Scientist: The surface the binder covers on bacterial dephospho-CoA kinase is a stretch of helices and loops, with nonpolar patches among charged side chains. We start from an 84-residue minibinder with three helices.

Target: MVRIGVTGRMGSGKSTVARRFQEKGATLVDGDTLGWEVLRLPDVREAIAASMGPDVIDRGGQVDRARLGRVVFRDPGAMERLNGIVQPVLLRRVREVLEAPGQGVLVLDAAVLPAWRLEPELDGVIEVVASEDTRVRRIRAARGFTDQEARERIQGQKLPPIRGARRQWRIENEGDRAELNRRADAIWEEIESLGRSGESGSPA

Starting binder: DSEEISKEALAELEAFFEELMFEAGGGDSAEAKEMKRAFKKFVKQRLKDISNSSSSDKSEKYEELFILALNILFVLYAIEKPDD

Computed backbone of the complex, before any changes:
Amino acid sequence: MVRIGVTGRMGSGKSTVARRFQEKGATLVDGDTLGWEVLRLPDVREAIAASMGPDVIDRGGQVDRARLGRVVFRDPGAMERLNGIVQPVLLRRVREVLEAPGQGVLVLDAAVLPAWRLEPELDGVIEVVASEDTRVRRIRAARGFTDQEARERIQGQKLPPIRGARRQWRIENEGDRAELNRRADAIWEEIESLGRSGESGSPA
Amino acid sequence: DSEEISKEALAELEAFFEELMFEAGGGDSAEAKEMKRAFKKFVKQRLKDISNSSSSDKSEKYEELFILALNILFVLYAIEKPDD
Repeated sequence: MVRIGVTGRMGSGKSTVARRFQEKGATLVDGDTLGWEVLRLPDVREAIAASMGPDVIDRGGQVDRARLGRVVFRDPGAMERLNGIVQPVLLRRVREVLEAPGQGVLVLDAAVLPAWRLEPELDGVIEVVASEDTRVRRIRAARGFTDQEARERIQGQKLPPIRGARRQWRIENEGDRAELNRRADAIWEEIESLGRSGESGSPA
Repeated sequence: DSEEISKEALAELEAFFEELMFEAGGGDSAEAKEMKRAFKKFVKQRLKDISNSSSSDKSEKYEELFILALNILFVLYAIEKPDD
């Protein structure tokens, strides 16, 4: 199993690349929904209530994320306590998916992938980026912002640095979807070559 | 230089907050604006505490806070995608 991470900020085209790999036969894991899934686990909800108070649990027994946020951003140390409850469970879940038996290519699609510090556990990481001008154009089209409003929201939006990746690719997505797909296809050929090399030979 | 790094880090986290709220479809609500103000105030205080510390590894502490804040925002505002 070749394990590839795909990451990128809003407007970059990250999910388009991930879906293209899925079309080529990769198993796609949607990492962006995992935080929500973890908050629904009974043990996680119980630990959050014990640490943050029962008022962060709604009448249906689920975490009320607005109330939780108010506690987390007001109470010193609460960010660390919440992260200490959730992050180990989240990372365990991600690792279970990455280590599941199988063949071929697995793609982990996650916007905050560098914040998980899992790059050394992957065979490679693809960062999909777009220039500020391109991201501004896309956000203006989606939300109707003025140019200045869009630039203010985009300015300074960097991912944490990708650290410790065995292989790294960067896609600068400045063109149309066909161009992005051609770039993704070229990387896919390299990924498939990794799988063939690993199956046919000893390490050099 | 420490003051400039803190301002840059705060701006990065605010931009990421806006991105998550945009993806969730609720970024302009009064509740979202209140949470943004609370988040900003809290992060400012944490950055100030690092700046005023005697730690010899302030750059690492800024990165740790940035990662922590991103992880917390991800959990609080992750997109719901039920299986149904």

Colleague: All the structures and outcomes here are computed by a model, and none is measured in a lab.

Scientist: In binder helix 1, F22 rests against target M10 and R143. What does F22V do?

Colleague: The ranking hardly moves, so the starting design stays. Valine keeps target M10 and trades R143 for F145, suggesting that the ring is dispensable.

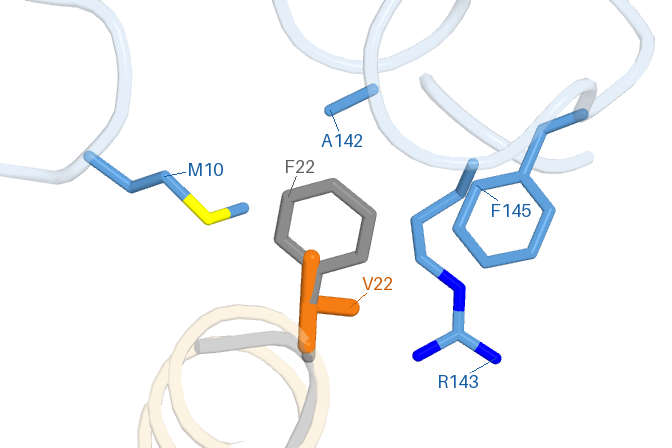
F22V near target M10, R143 and F145, with the old side chain gray, the new one orange and target residues blue. Throughout, dashed lines are the polar contacts of just the one model drawn; the text goes by what most predictions agree on, which may be fewer bonds.

Scientist: What about E19R, E63K and V75E together? Binder E19 forms a salt bridge with target R9 and a hydrogen bond to the M10 backbone. In helix 3, binder E63 pairs with target R163, and binder V75 touches target L39 and V86.

Colleague: That design ranks far lower, and the model cannot place it reliably. Positive charges facing arginines and an acid in a nonpolar patch are all plausible causes, but their effects can't be separated.

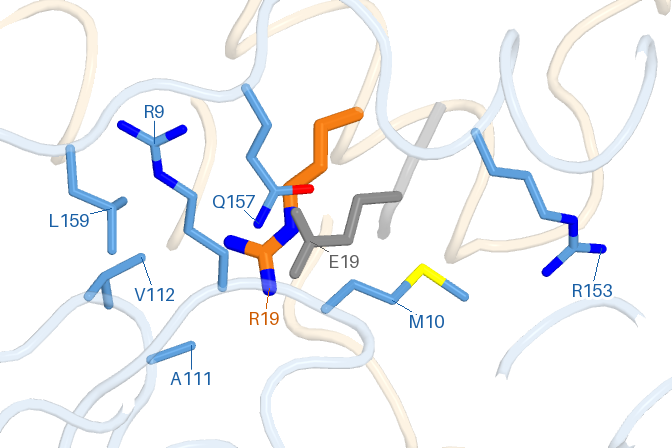
E19R with target R9, M10 and Q157.

Scientist: And F22W, a larger ring where the binder meets target M10 and R143?

Colleague: It ranks about level. Tryptophan retains only target R143, and extra bulk seems to offer nothing.

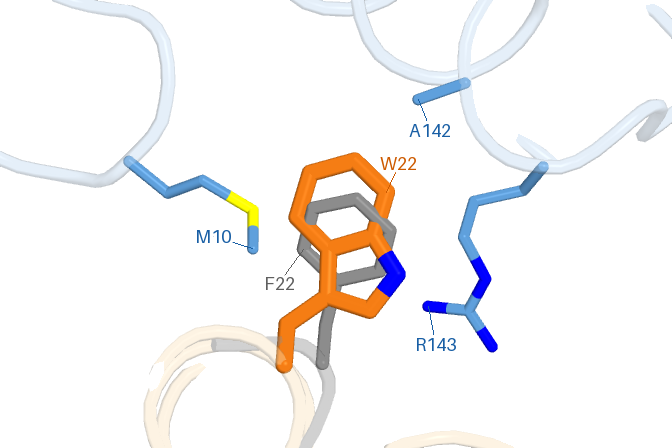
F22W beside target M10, A142 and R143.

Scientist: Binder I72, in helix 3, sits against target M79, L82 and N83. How does I72M fare?

Colleague: It ranks lower. Methionine reaches the same residues, but binder E23 loses target M10, and binder L76 loses its backbone hydrogen bond to target R65. Perhaps the stiffer, branched isoleucine seats the helix better.

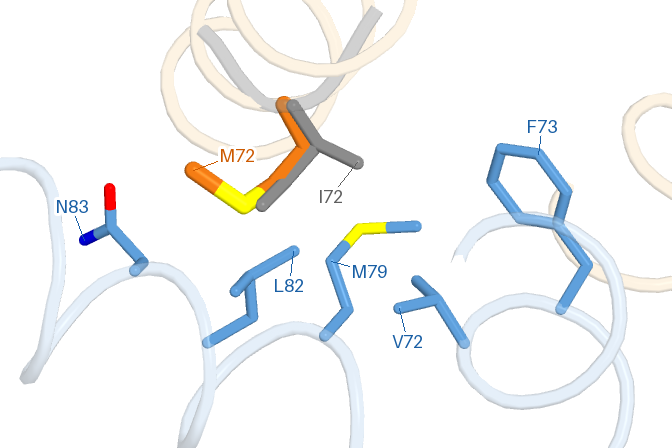
I72M among target M79, L82 and N83.

Scientist: Take E12Y, E19W and F42W. Binder E12 lies along target G156, Q157 and K158, hydrogen bonding to the backbone of the latter two. Binder E19 pairs with target R9, and binder F42, in helix 2, touches target F73 and M79.

Colleague: The combination ranks lower. Binder Y12 loses the bond to target Q157, binder W19 keeps only target M10, and binder W42 only target M79. The rings may be poor replacements for the acids' polar contacts, though no substitution is isolated.

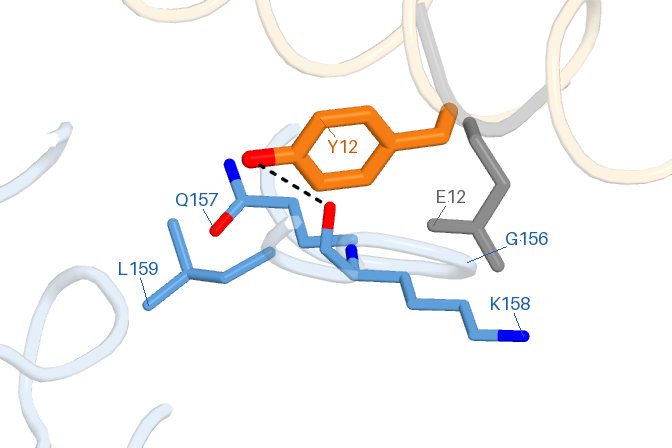
E12Y along target G156, Q157, K158 and L159.

Scientist: How about E31L, A38V and I79A? The old residues make only glancing contact: binder E31 with target A66 and R70, binder A38 with target F73, and binder I79 with target D32, T33 and W36.

Colleague: This design falls lower in the ranking. Binder L31 stays marginal, binder V38 settles against target F73, and binder A79 has no lasting contact. Binder F42 also loses target F73, so valine may be displacing a neighbor, but the cause is uncertain.

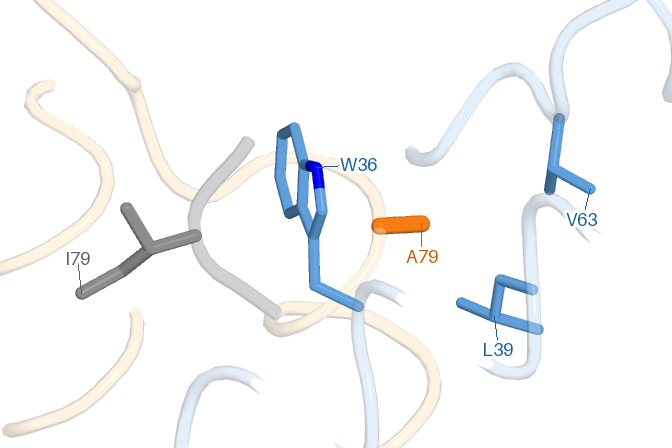
I79A near target W36, L39 and V63, with the old binder laid onto the new pose.

Scientist: Consider E23D, L76V and A78R. Binder E23 touches target M10, binder L76 meets target L68, G69 and F73, and binder A78 lies against target G35 and W36. The backbones of both helix 3 residues hydrogen bond to target R65.

Colleague: It ranks lower. Binder D23 gains a salt bridge with target R143, but binder V76 and R78 only graze the target, and both backbone bonds disappear. Looser packing along helix 3 may outweigh the new charge pair.

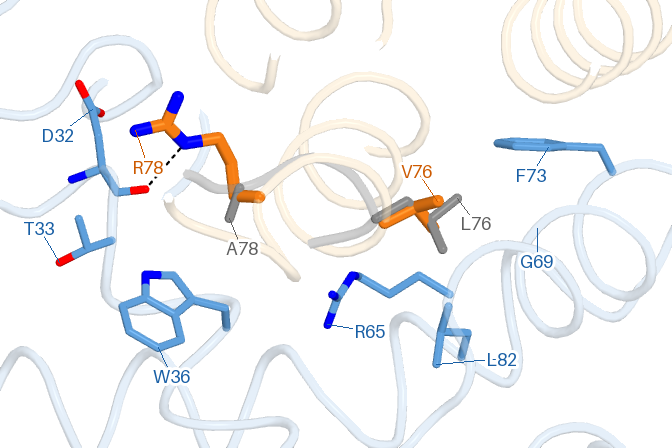
L76V and A78R with target D32, W36, R65 and F73.

Scientist: What of F16Y, F22L and K81R? Binder F16 touches target V112, binder F22 meets target M10 and R143, and binder K81, in the tail, contacts target T33 and pairs with D30.

Colleague: There is no real change in rank. Binder Y16 and L22 keep the old contacts, as suits such conservative swaps. Binder R81 loses the salt bridge, which hints that it contributes little.

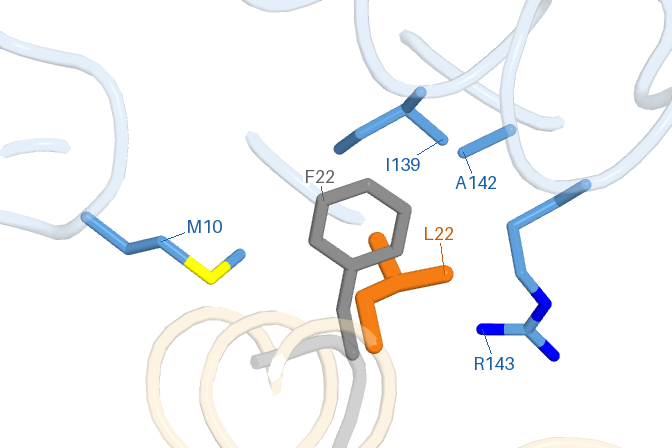
F22L beside target M10, I139 and R143.

Scientist: Binder R46, in helix 2, forms a salt bridge with target E80. What happens with R46K?

Colleague: The design holds its rank. Lysine makes the same bridge, so either positive side chain appears to serve.

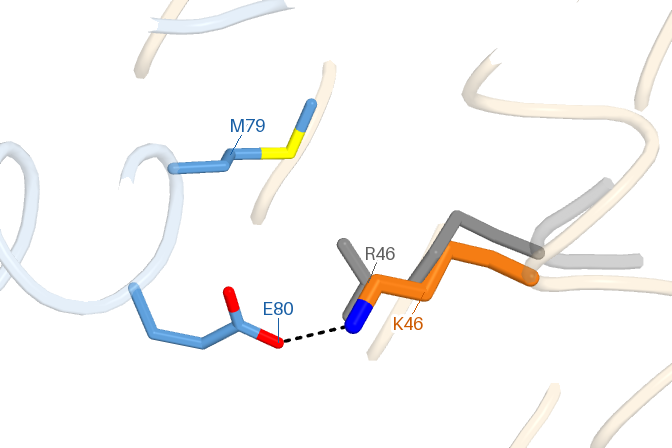
R46K with target M79 and E80.

Scientist: Now F74H, I79L and E80M. Binder F74 nestles among target D32, G35, L90, V112 and W116. Binder I79 brushes target D32, T33 and W36, while the binder's E80 touches target W36 and pairs with R65.

Colleague: It comes out about even. Binder H74 keeps only target V112 and W116, and binder M80 loses steady contact. However, binder L79 reaches target L68, and binder N71 gains a hydrogen bond to target Q87, so gains may offset losses.

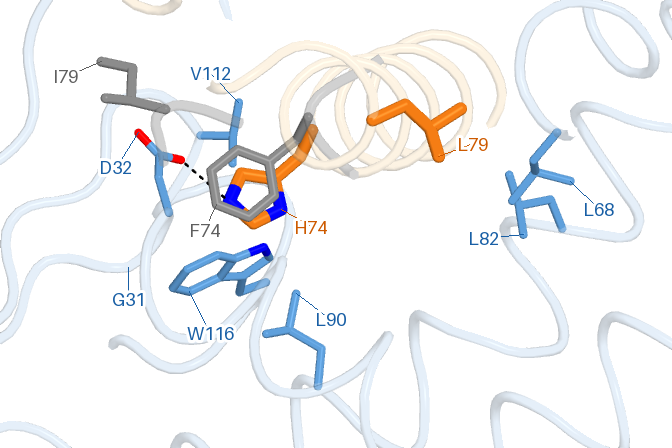
F74H and I79L with target L68, L90, V112 and W116.

Scientist: And F66W, L76M and P82K? Binder F66 rests on target P160, binder L76 meets target R65, L68, G69 and F73, and binder P82 skims target W36.

Colleague: The rank is much the same. Binder W66 keeps target P160, binder M76 adds target V72, and binder K82 lies against target W36. Backbone bonds from binder positions 76 and 78 to target R65 vanish, possibly cancelling the added packing.

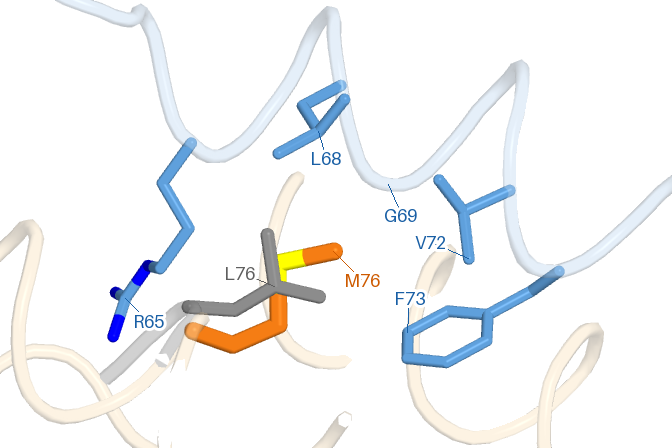
L76M among target R65, L68, G69, V72 and F73.

Scientist: What do L68M, V75L and A78H bring? Binder L68 touches target M79, E80 and N83, binder V75 meets target L39 and V86, and binder A78 lies by target G35 and W36.

Colleague: They rank neither higher nor lower. Binder M68 keeps the same partners, binder L75 adds target G35, L82 and a backbone bond to R65, and binder H78 shifts to target D32. Helix 3 seems to accommodate them, although binder E12 loses its hydrogen bonds to the target backbone.

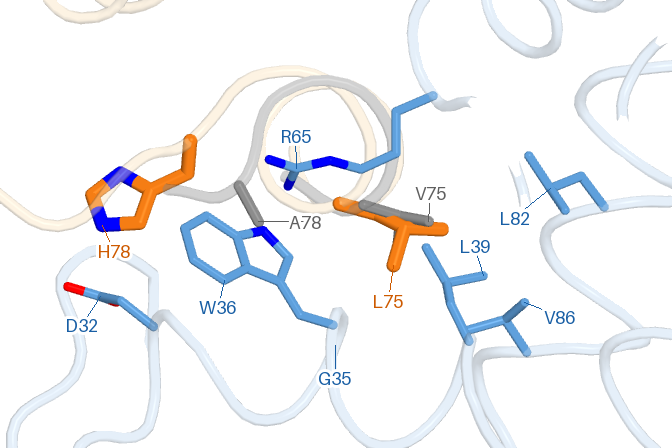
V75L and A78H with target D32, L39, R65, L82 and V86.

Scientist: Suppose F22V comes with I67Y and A78L. Binder F22 touches target M10 and R143, binder I67 meets target A115 and P160, and binder A78 has target G35, W36 and R65.

Colleague: This ranks higher and becomes the best design so far, with all three carried forward. The pose shifts. Binder V22 adds target F145, R153 and a backbone bond to R143. Binder Y67 reaches target R117, which also gains a salt bridge with binder E64, and binder L78 spans target D32, G35 and W36. Since F22V alone changes little, the larger helix 3 side chains may be responsible, but neither is isolated.

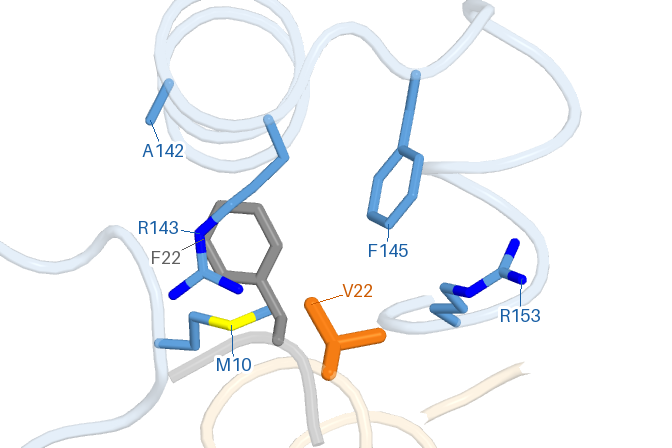
F22V with target M10, R143, F145 and R153.

Scientist: In that design, binder Y67 lies against target A115, R117 and P160. What does Y67H do?

Colleague: It ties with the best design so far, so tyrosine stays. Histidine gives up target P160 but hydrogen bonds to target R117 and the P114 backbone. Polar contacts apparently compensate for lost packing.

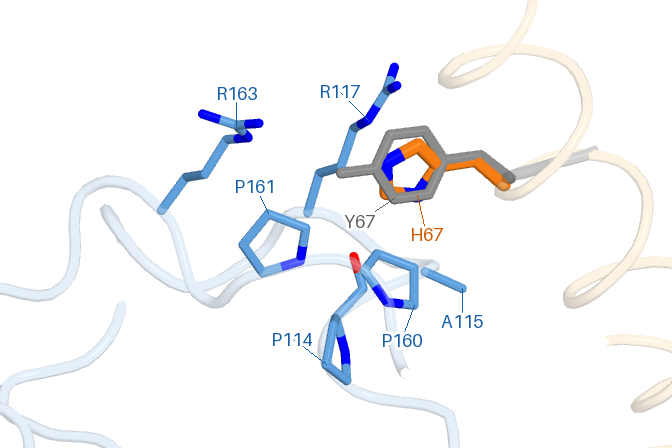
Y67H with target P114, A115, R117 and P160.

Scientist: How does F66M fare, where the binder's ring touches target P160?

Colleague: It ranks higher, and this becomes the best design so far. Methionine still touches target P160, while binder E12 gains a salt bridge with target R9 and a hydrogen bond to the L159 backbone. Other helix 1 contacts loosen, including binder E19's bond to target M10. A flexible side chain may let the neighboring helix settle differently.

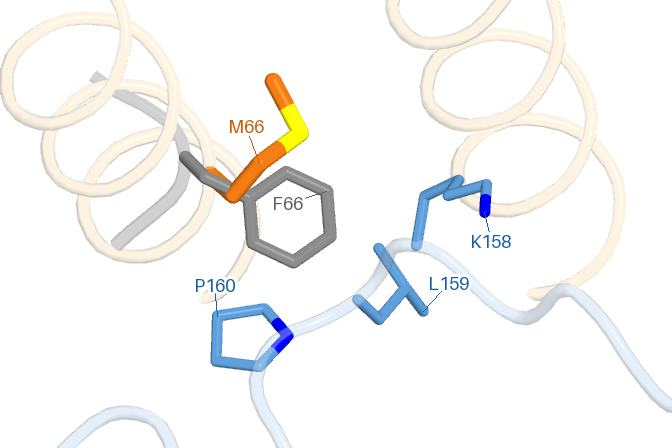
F66M beside target K158, L159 and P160.

Scientist: Binder L68 now only brushes target E80 and N83. What about L68E?

Colleague: The ranking drops lower. The new glutamate sits close to target E80, so repulsion is a likely cause. Binder E12 also loses its salt bridge and backbone bonds to the target.

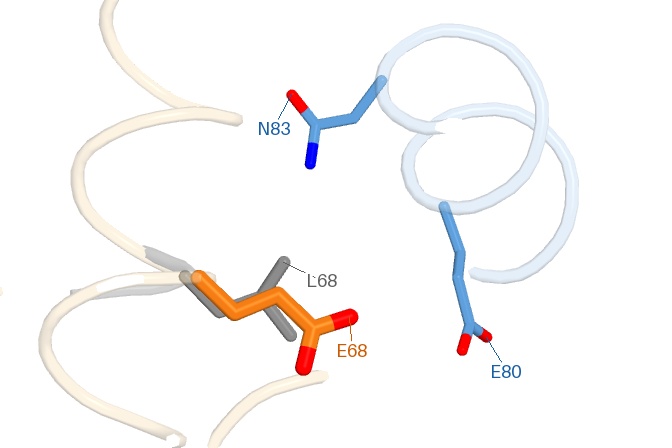
L68E near target E80 and N83.

Scientist: And M35N, F42L and L68Y? Binder M35 touches target G69, binder F42 meets target P76 and E80, and binder L68 grazes target E80 and N83.

Colleague: Together they rank lower than the best design so far. Binder N35 moves to target F73, binder L42 touches target P76 and M79, and binder Y68 hydrogen bonds to target E80. Those contacts don't explain the drop, though binder E12's lost bonds to the target backbone may contribute.

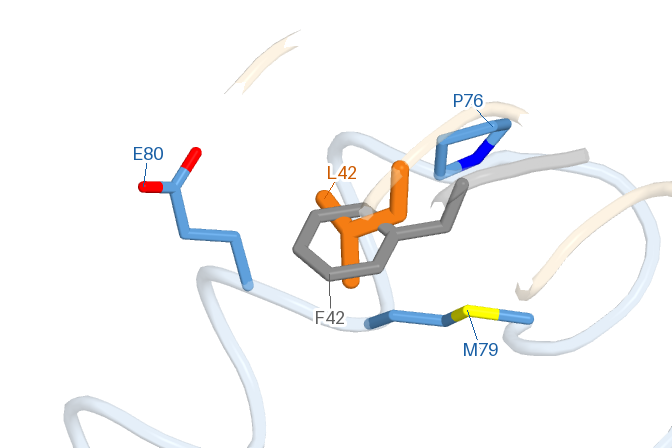
F42L with target P76, M79 and E80.

Scientist: Which design is best overall?

Colleague: The one carrying F22V, F66M, I67Y and A78L. It ranks far higher than the start, and the model is confident in its predicted interface.

Final binder: DSEEISKEALAELEAFFEELMVEAGGGDSAEAKEMKRAFKKFVKQRLKDISNSSSSDKSEKYEELMYLALNILFVLYLIEKPDD

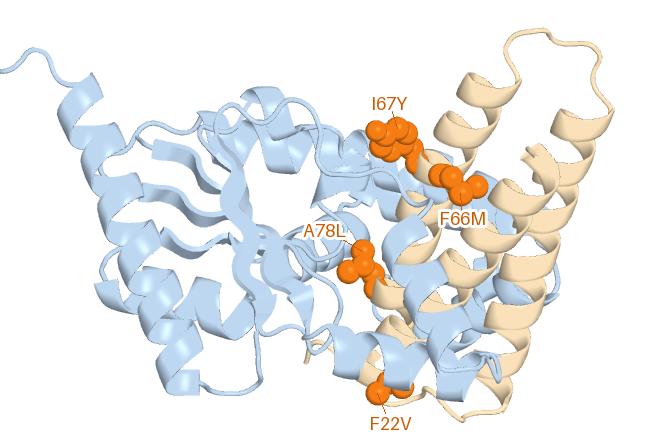
The final complex, with the target pale blue, the binder pale orange and side chains that differ from the start as orange spheres.

Scientist: So what does this target want from a binder?

Colleague: The predictions favor a largely nonpolar helix 3 at the center. Binder I72 and V75 cover target M79, L82 and V86, binder F74 meets target L90, V112 and W116, and binder L78 lies against target W36. Near target P160, they prefer methionine to phenylalanine at binder position 66 and accept tyrosine or histidine at 67.

Around that center, they favor complementary charges: acids at binder positions 12 and 19 for target R9, at 63 for target R163 and at 64 for target R117, and a positive side chain at 46 for target E80. Binder position 22 tolerates nonpolar side chains of many sizes.

They disfavor methionine at binder position 72 and an acid at 68. With less certainty, because these substitutions come in groups, they argue against replacing the acids at 12, 19 and 63, putting a charge at 75 or 78, or shrinking the side chain at 76.